# Building a nanobody interface on SecB, one substitution at a time

The target is SecB from Caulobacteraceae, a bacterial chaperone that keeps newly made proteins ready for export. The sequence shown may be one domain of it. The binder is a nanobody, whose three variable loops, CDR1, CDR2 and CDR3, are the usual contact surfaces.

Target, SecB: MDVRPEVDMGVEMNAKGRPDGLFEVDLKLSVKATNPEGPVFNIELVYGGLFQLANVPQHMVEPTLLVECPRYLFPFARRIVADVTADGGFFPPFMVEPIDFAALYMSQKASGAIGETAGQA

Starting nanobody: QVQLQQSGGGLVQAGGSLRLSCAASGRTSTLLLMGWFRQAPGKEREFVGGIKLLSGRTTYADSVRGRFTISRDDAKATVYLQMNSLKPEDTAVYYCATSYFNRFSSASEGYDIWGQGTQVTVSS

Predicted structure:
């Protein structure tokens, strides 16, 4: 009998500027797999990239960094999670499902969580 | 290299108002956070308030909330601290600071570049 674990996934997007005019954008994936007997695996991945923004209006900079840039990072982060779970002996390897980064951005923006930890100020 | 030039400040009677300015020069397009701090003689530097430069979201220390307002002019790469209902306890050297990090911080270690400071004196 094939007992599939229950998977709980967290996603965060962050950006940091650089003196050289580039932005660092991080995609954080938290993947926790459990079954009735306990935890199966727990993965914390931060996958980052360097991005240059050209001719982006100021009001579009934040959506570009926190929606568009994570879309470019996602295939690589998905591959790393699949490879790590395969190397850990989990079959089939875990493939992170497509993420609606625009929806997450809007949700995190409404809660004030974009680029900050709640309660720090 | 990014530099912060402060202006405004001076002597004002209690209950009065002042507006401080902090103008950034150099490559400012990747600065994500601006903060205001103040330091009275013999005291530690304290956080006054901050603004996220992409979203415009602000935060304030409890001691100034409702009296101080942070605003910005993106075209001039300038941030302002409007200080109203000033009290003698507000007397301090005020510093602006900026960060490449898109997270509010009340600690001075969270800021990469600092202005030169400007004196604000509130007489009773």
């Amino acid at each position: 009998m094939d007992v599939r674990p229950e998977v709980d996934m967290g996603v965060e997007m962050n950006a940091k500027g650089r003196p050289d005019g580039l932005f660092e954008v991080d995609l954080k994936l938290s993947v926790k797999a459990t079954n009735p007997e306990g935890p199966v695996f727990n993965i914390e991945l931060v996958y980052g990239g360097l991005f240059q923004l050209a001719n982006v209006p100021q009001h579009m900079v934040e959506p570009t960094l926190l929606v568009e840039c994570p879309r470019y990072l996602f295939p690589f982060a998905r591959r790393i999670v699949a490879d790590v779970t395969a190397d850990g002996g989990f079959f089939p390897p875990f493939m992170v499902e497509p993420i609606d980064f625009a929806a997450l951005y809007m949700s995190q923006k409404a809660s004030g969580a974009i680029g900050e930890t709640a309660g720090q100020a | 290299q990014v530099q912060l030039q402060q202006s405004g400040g001076g002597l004002v009677q209690a209950g009065g108002s002042l507006r401080l300015s902090c103008a950034a020069s150099g490559r400012t397009s990747t600065l994500l956070l601006m903060g205001w701090f103040r330091q009275a003689p013999g005291k530690e530097r304290e956080f006054v308030g901050g603004i996220k430069l992409l979203s415009g979201r602000t935060t304030y220390a409890d001691s100034v909330r409702g009296r101080f307002t942070i605003s910005r002019d993106d075209a001039k790469a300038t941030v302002y601290l409007q200080m109203n209902s000033l009290k003698p306890e507000d007397t301090a050297v005020y510093y602006c600071a900026t960060s490449y990090f898109n997270r509010f911080s009340s600690a001075s270690e969270g800021y990469d570049i600092w202005g030169q400071g400007t004196q604000v004196t509130v007489s009773s």

No laboratory measurements stand behind this account: the structures and the effects on binding are all computational predictions.

## The site on SecB

The patch of SecB considered here has three parts. One is a pair of strands, running from Asn14 to Arg18 and from Gly21 to Phe23, joined by a turn through Pro19 and Asp20. The second is a helix that presents Gln58, Val61, Glu62, Leu65 and Leu66. The third is a loop from Gly112 to Thr117, which includes Glu116. Greasy, positive and negative groups sit close together, so neighboring binder positions can face quite different chemistry.

The starting nanobody has no reliably modelled placement on SecB. Until a design has one, contacts cannot explain why a substitution helps or hurts.

## CDR1, CDR2 and the start of CDR3's tip

Step 1 makes two substitutions in CDR1, p.Thr30Pro and p.Leu32Pro. The pair comes out behind the starting design in the prediction, so the start remains the current lead. Proline stiffens a protein backbone, which may not suit a binding loop, but with no dependable placement before or after, this stays a guess.

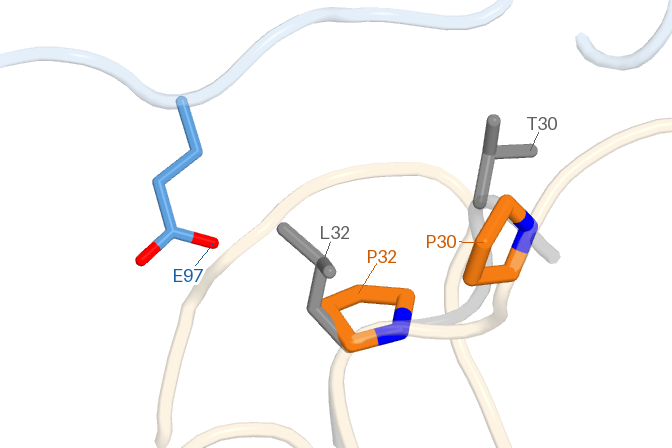
p.Thr30Pro and p.Leu32Pro in CDR1, with the old side chains in gray, the new ones in orange and the target's Glu97 in blue. Each close-up shows one of several predicted models, with close polar atoms joined by dashes; the text goes by what most predictions agree on, which may be fewer bonds.

Step 2 combines p.Leu54Val in CDR2 with p.Arg103Thr in CDR3. Together they are predicted to be damaging, and neither is kept. The first trims a greasy side chain and the second removes a positive charge. The placement is still uncertain, and nothing here shows which change matters more.

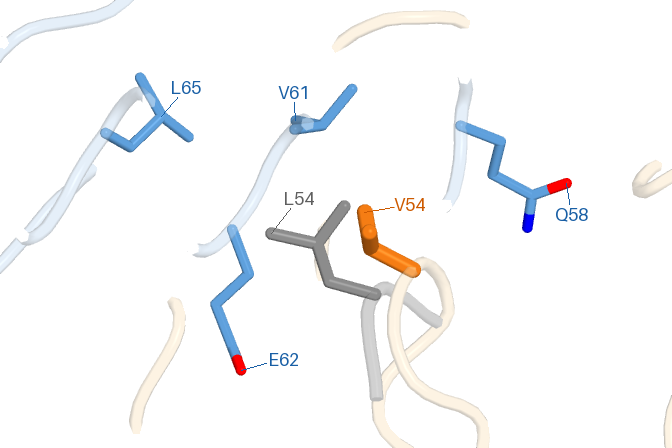
p.Leu54Val in CDR2, near the target's Gln58, Val61, Glu62 and Leu65.

## The tip of CDR3: positions 101 and 102

Step 3 is a single substitution, p.Asn102Tyr, which replaces a small polar side chain with a large aromatic one. It is predicted to destabilize the complex relative to the starting design, which stays in the lead. The contacts offer no explanation, because the binder is still not placed with confidence.

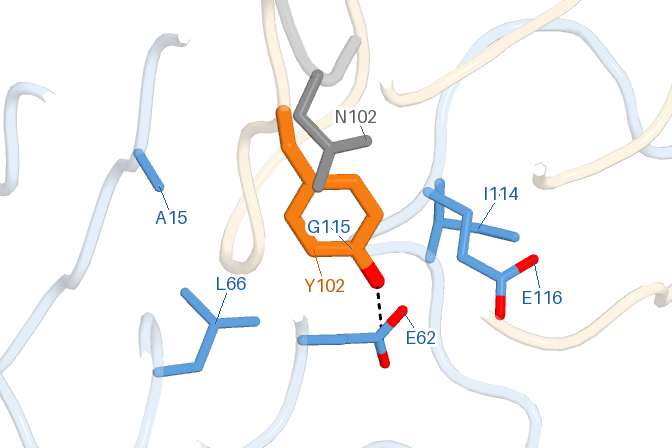
p.Asn102Tyr in CDR3, near the target's Ala15, Glu62, Leu66, Ile114, Gly115 and Glu116.

Step 4 changes both neighbors, with p.Phe101Tyr and p.Asn102His. The prediction puts this pair behind as well, and the starting design carries on. Tyr101 keeps the aromatic ring of Phe101 and adds a hydroxyl, while His102 brings a ring of its own. Without a firm placement, the result cannot be assigned to either.

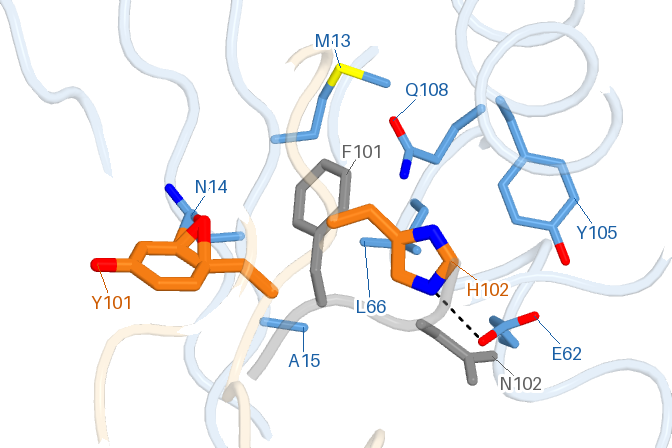
p.Phe101Tyr and p.Asn102His in CDR3, near the target's Asn14, Ala15, Glu62, Leu66 and Tyr105.

Step 5 keeps p.Phe101Tyr but pairs it with p.Asn102Lys, placing a positive charge at position 102. This version, too, is expected to bind less well than the start, and it is set aside. A lysine might be hoped to attract a negative residue such as Glu62, but no reliable contact supports that idea.

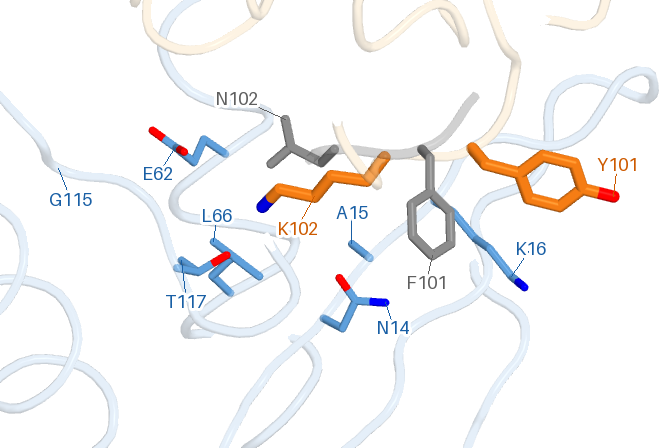
p.Phe101Tyr and p.Asn102Lys in CDR3, near the target's Asn14, Lys16, Glu62, Leu66 and Thr117.

Step 6 leaves Asn102 alone and makes one substitution, p.Phe101Asn. It is predicted to be strongly advantageous, and it becomes the current lead. The nanobody now has a confident modelled placement, in which Asn101 lightly touches the target's Lys16. A likely reason is that a smaller, polar side chain suits this charged strand better than a bulky aromatic one. The contact itself is slight, though, and does not account for so large a gain.

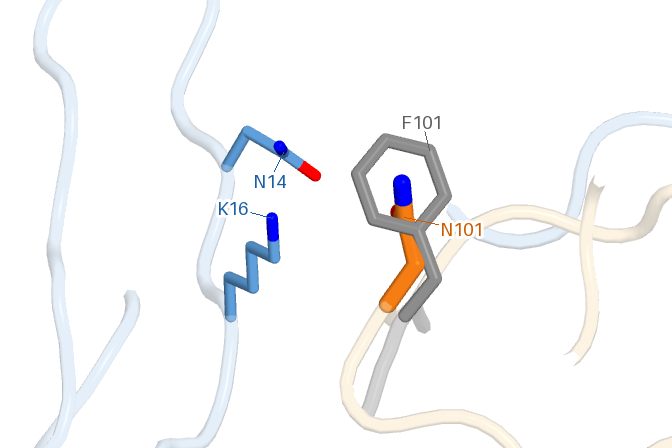
p.Phe101Asn in CDR3, near the target's Asn14 and Lys16.

Step 7 builds on that lead with p.Asn102Leu. The complex is predicted to be heavily destabilized, so Asn102 is retained. In the lead, Asn102 makes light contact with the target's Asn14, Ala15 and Glu62; with Leu102, the model no longer places this position reliably. Leucine's side chain cannot form hydrogen bonds, which may be a poor match for a spot beside Asn14 and Glu62.

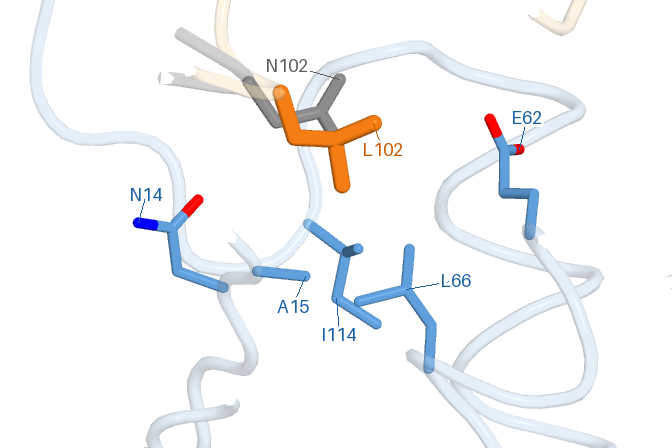
p.Asn102Leu in CDR3, near the target's Asn14, Ala15, Glu62, Leu66 and Ile114.

## CDR2 on the helix, CDR1 on the strands

Step 8 moves to CDR2 with p.Lys52Phe and p.Leu54Met. The double change comes out behind in the prediction, and the lead from step 6 stands. Before it, the Lys52 side chain hydrogen-bonds to the backbone of the target's Ile114, and Leu54 rests against Val61 and Glu62. Afterwards, Phe52 only grazes Glu62 and Ile114, while Met54 sits against Gln58 and Val61. Some contacts appear elsewhere: Leu32 reaches Phe23, the backbone of Leu53 hydrogen-bonds to Gln58, and Arg103 hydrogen-bonds to Asn14. They do not make up the difference, perhaps because phenylalanine's side chain cannot replace lysine's charge or its hydrogen bond.

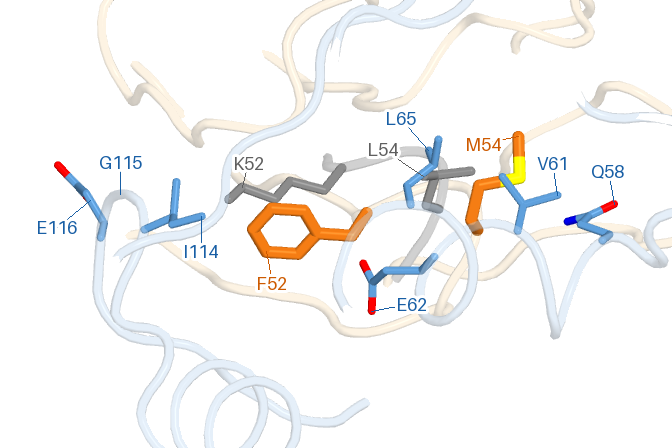
p.Lys52Phe and p.Leu54Met in CDR2, near the target's Gln58, Val61, Glu62, Ile114 and Glu116.

Step 9 pairs p.Leu32Val in CDR1 with p.Arg103Asn in CDR3. The prediction is severely damaging, and both original residues stay. In the lead, Leu32 lies against the target's Lys16 and Arg103 lightly meets Asn14. Neither new residue has a dependable contact. Valine is shorter than leucine and may cover less of the strand, but the pair does not reveal how much each change costs.

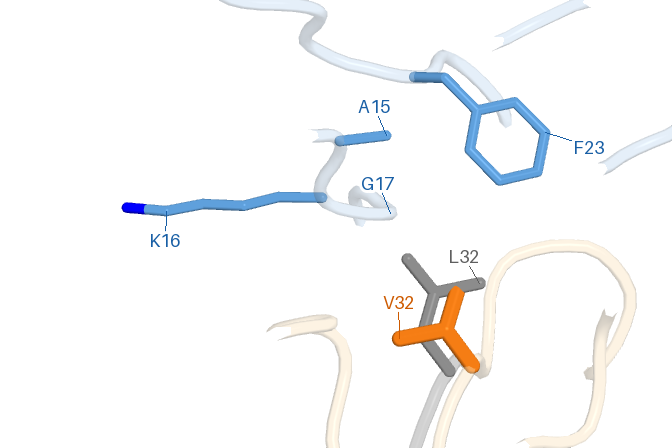
p.Leu32Val in CDR1, near the target's Ala15, Lys16, Gly17 and Phe23.

Step 10 stays in CDR3 and makes p.Asn102Tyr and p.Arg103Thr together. This pair comes out ahead in the prediction and becomes the current lead. Where Asn102 had only light contacts, Tyr102 lies against Ala15, Glu62, Leu66, Ile114 and Gly115, hydrogen-bonds to Glu62, and pairs backbone to backbone with Ala15. Thr103 hydrogen-bonds to Asn14. Also new are contacts from Leu32 to Phe23 and from Tyr100 to Lys16. Tyrosine probably suits this mixed patch because it offers both an aromatic ring and a polar hydroxyl. The same substitution fell behind in step 3, but there it sat beside Phe101 and Arg103, so its value seems to depend on its neighbors.

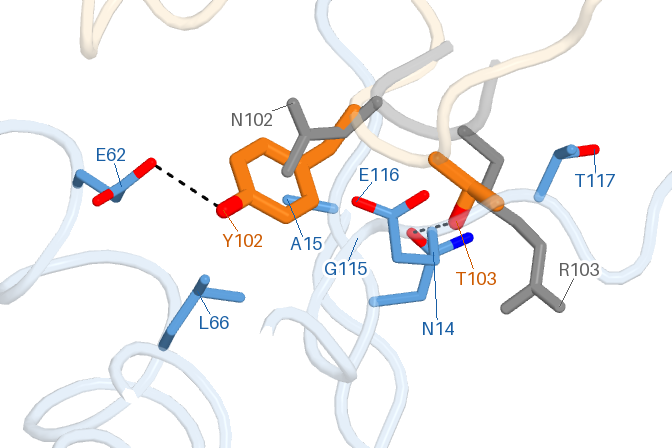
p.Asn102Tyr and p.Arg103Thr in CDR3, near the target's Asn14, Ala15, Glu62, Leu66 and Glu116.

## CDR2 and the Gly112 to Thr117 loop

Step 11 tests p.Lys52Arg by itself. It is predicted to be tolerated, with binding about the same, so the lead keeps Lys52. The lysine side chain hydrogen-bonds to the backbone of the target's Ile114 and Gly115, whereas Arg52 forms a salt bridge with Glu116. Arg27 in CDR1 also gains a hydrogen bond to the backbone of Asp20. Both residues carry a positive charge, and one favorable interaction seems to be traded for another.

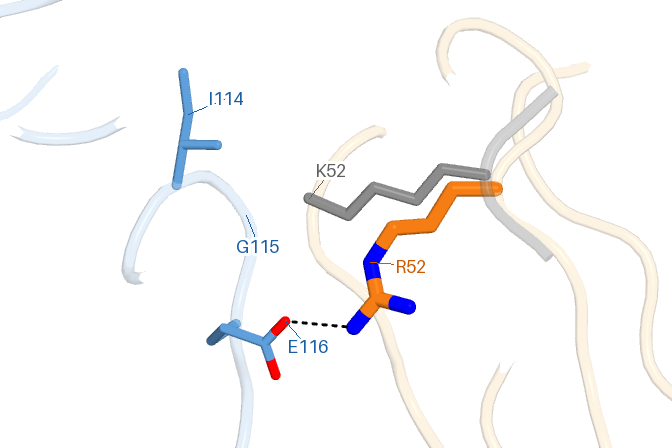
p.Lys52Arg in CDR2, near the target's Ile114, Gly115 and Glu116.

Step 12 joins p.Lys52Asn with p.Phe104Tyr in CDR3. This combination falls far behind in the prediction and goes no further. Asn52 keeps only light contact with the target's Glu62, Ile114 and Gly115, and Leu32 loses its contact with Phe23. Position 104 still pairs backbone to backbone with Gly115. The loss of a positive charge near Glu62 and Glu116 is a plausible cause, though a cost from Tyr104 cannot be excluded.

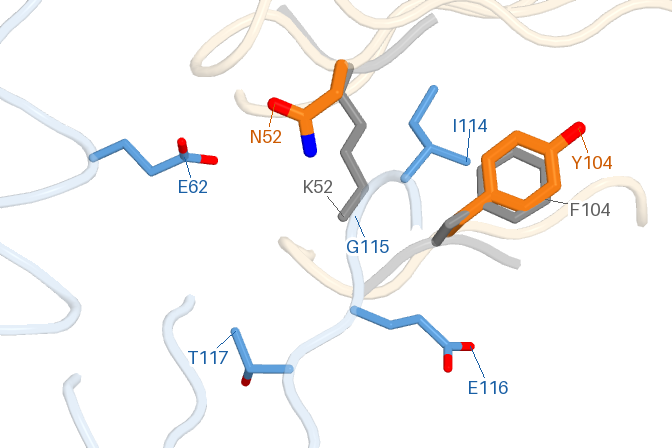
p.Lys52Asn and p.Phe104Tyr, near the target's Glu62, Ile114, Gly115, Glu116 and Thr117.

Step 13 shortens a neighboring CDR2 side chain with p.Leu53Ala. Despite its modest look, the substitution is predicted to be highly damaging, and Leu53 stays. In the lead, Leu53 has only a slight contact with the target's Gln58, and Ala53 has no reliable one. So small a contact does not explain so large a loss.

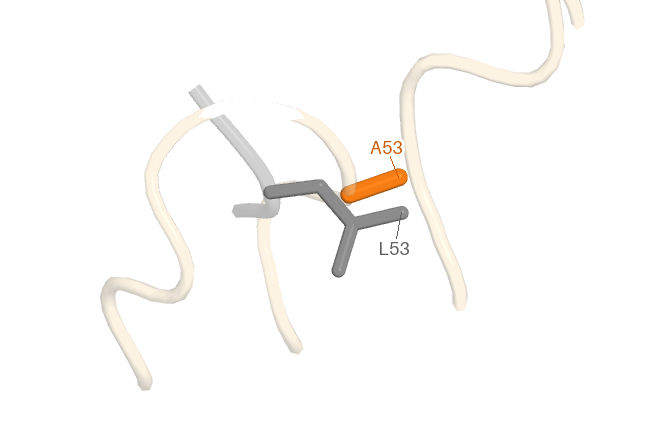
p.Leu53Ala in CDR2, with no target residue close enough to be drawn.

Step 14 returns to p.Lys52Arg and adds p.Gly110Asp in CDR3. The pair is predicted to stabilize the complex and takes over as the current lead. Arg52 again exchanges the hydrogen bonds to the Ile114 and Gly115 backbone for a salt bridge with Glu116. Position 110 has no lasting contact with the target before or after. Since p.Lys52Arg alone changes little, the gain appears to need Asp110, but the contacts do not show how.

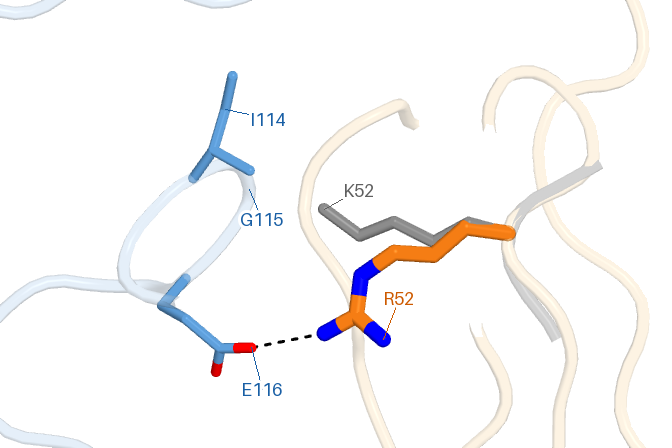
p.Lys52Arg in CDR2, near the target's Ile114, Gly115 and Glu116.

## Tyr100 over the Lys16 to Pro19 stretch

Step 15 tries p.Tyr100Asn in CDR3. It is predicted to weaken binding greatly, so Tyr100 remains. That tyrosine lies against the target's Lys16, Gly17, Arg18 and Pro19 and pairs backbone to backbone with Gly17. Asn100 preserves the pairing and adds a side-chain hydrogen bond to the Gly17 backbone, but its other contact shrinks to Gly17 alone. Asn101 and Thr103 gain hydrogen bonds to Asn14, and Asn101 also settles against Lys16. These gains do not rescue the design, probably because asparagine is too small to replace the broad aromatic surface.

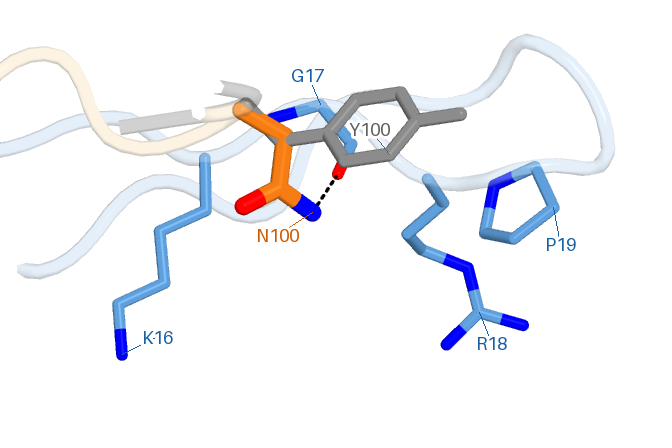
p.Tyr100Asn in CDR3, near the target's Lys16, Gly17, Arg18 and Pro19.

## The final design

The best design is the one from step 14. It carries p.Lys52Arg, p.Phe101Asn, p.Asn102Tyr, p.Arg103Thr and p.Gly110Asp, and is predicted to be far better than the start.

Final nanobody: QVQLQQSGGGLVQAGGSLRLSCAASGRTSTLLLMGWFRQAPGKEREFVGGIRLLSGRTTYADSVRGRFTISRDDAKATVYLQMNSLKPEDTAVYYCATSYNYTFSSASEDYDIWGQGTQVTVSS

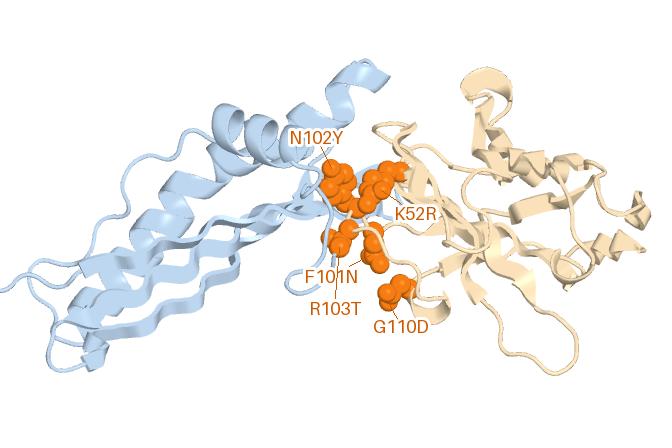
The whole final complex, with SecB in pale blue, the nanobody in pale orange and the side chains that differ from the start as orange spheres.

## What this site wants from a binder

The predictions favor a CDR3 that lies along the Asn14 to Arg18 strand. Position 100 needs a broad aromatic side chain, and Tyr100 is the clearest case, since asparagine fails there even with added hydrogen bonds. Position 101 favors a small polar residue over phenylalanine. At 102, tyrosine can serve both the greasy surface and Glu62, provided its neighbors suit it; leucine is best avoided. Thr103 fits beside Asn14, although its own share of the gain in step 10 is unknown.

In CDR2, position 52 favors a positive charge: lysine and arginine perform alike, while phenylalanine and asparagine both appear in losing pairs. Arg57 adds a second salt bridge to Glu116 in the final model but is never varied. Leu53 should stay, for reasons the contacts leave open. Leu54 covers Val61 and Glu62, and neither pair that replaces it does well.

In CDR1, Leu32 lies against Lys16 and Phe23, and the pairs that swap it for proline or valine both lose. Arg27 and Thr30 also contact the turn between the strands, but neither is tested alone. Asp110 seems helpful alongside Arg52, without a visible reason. Overall, the predictions favor aromatic cover over the strand, positive charge facing Glu116, and greasy CDR1 and CDR2 side chains kept at full size.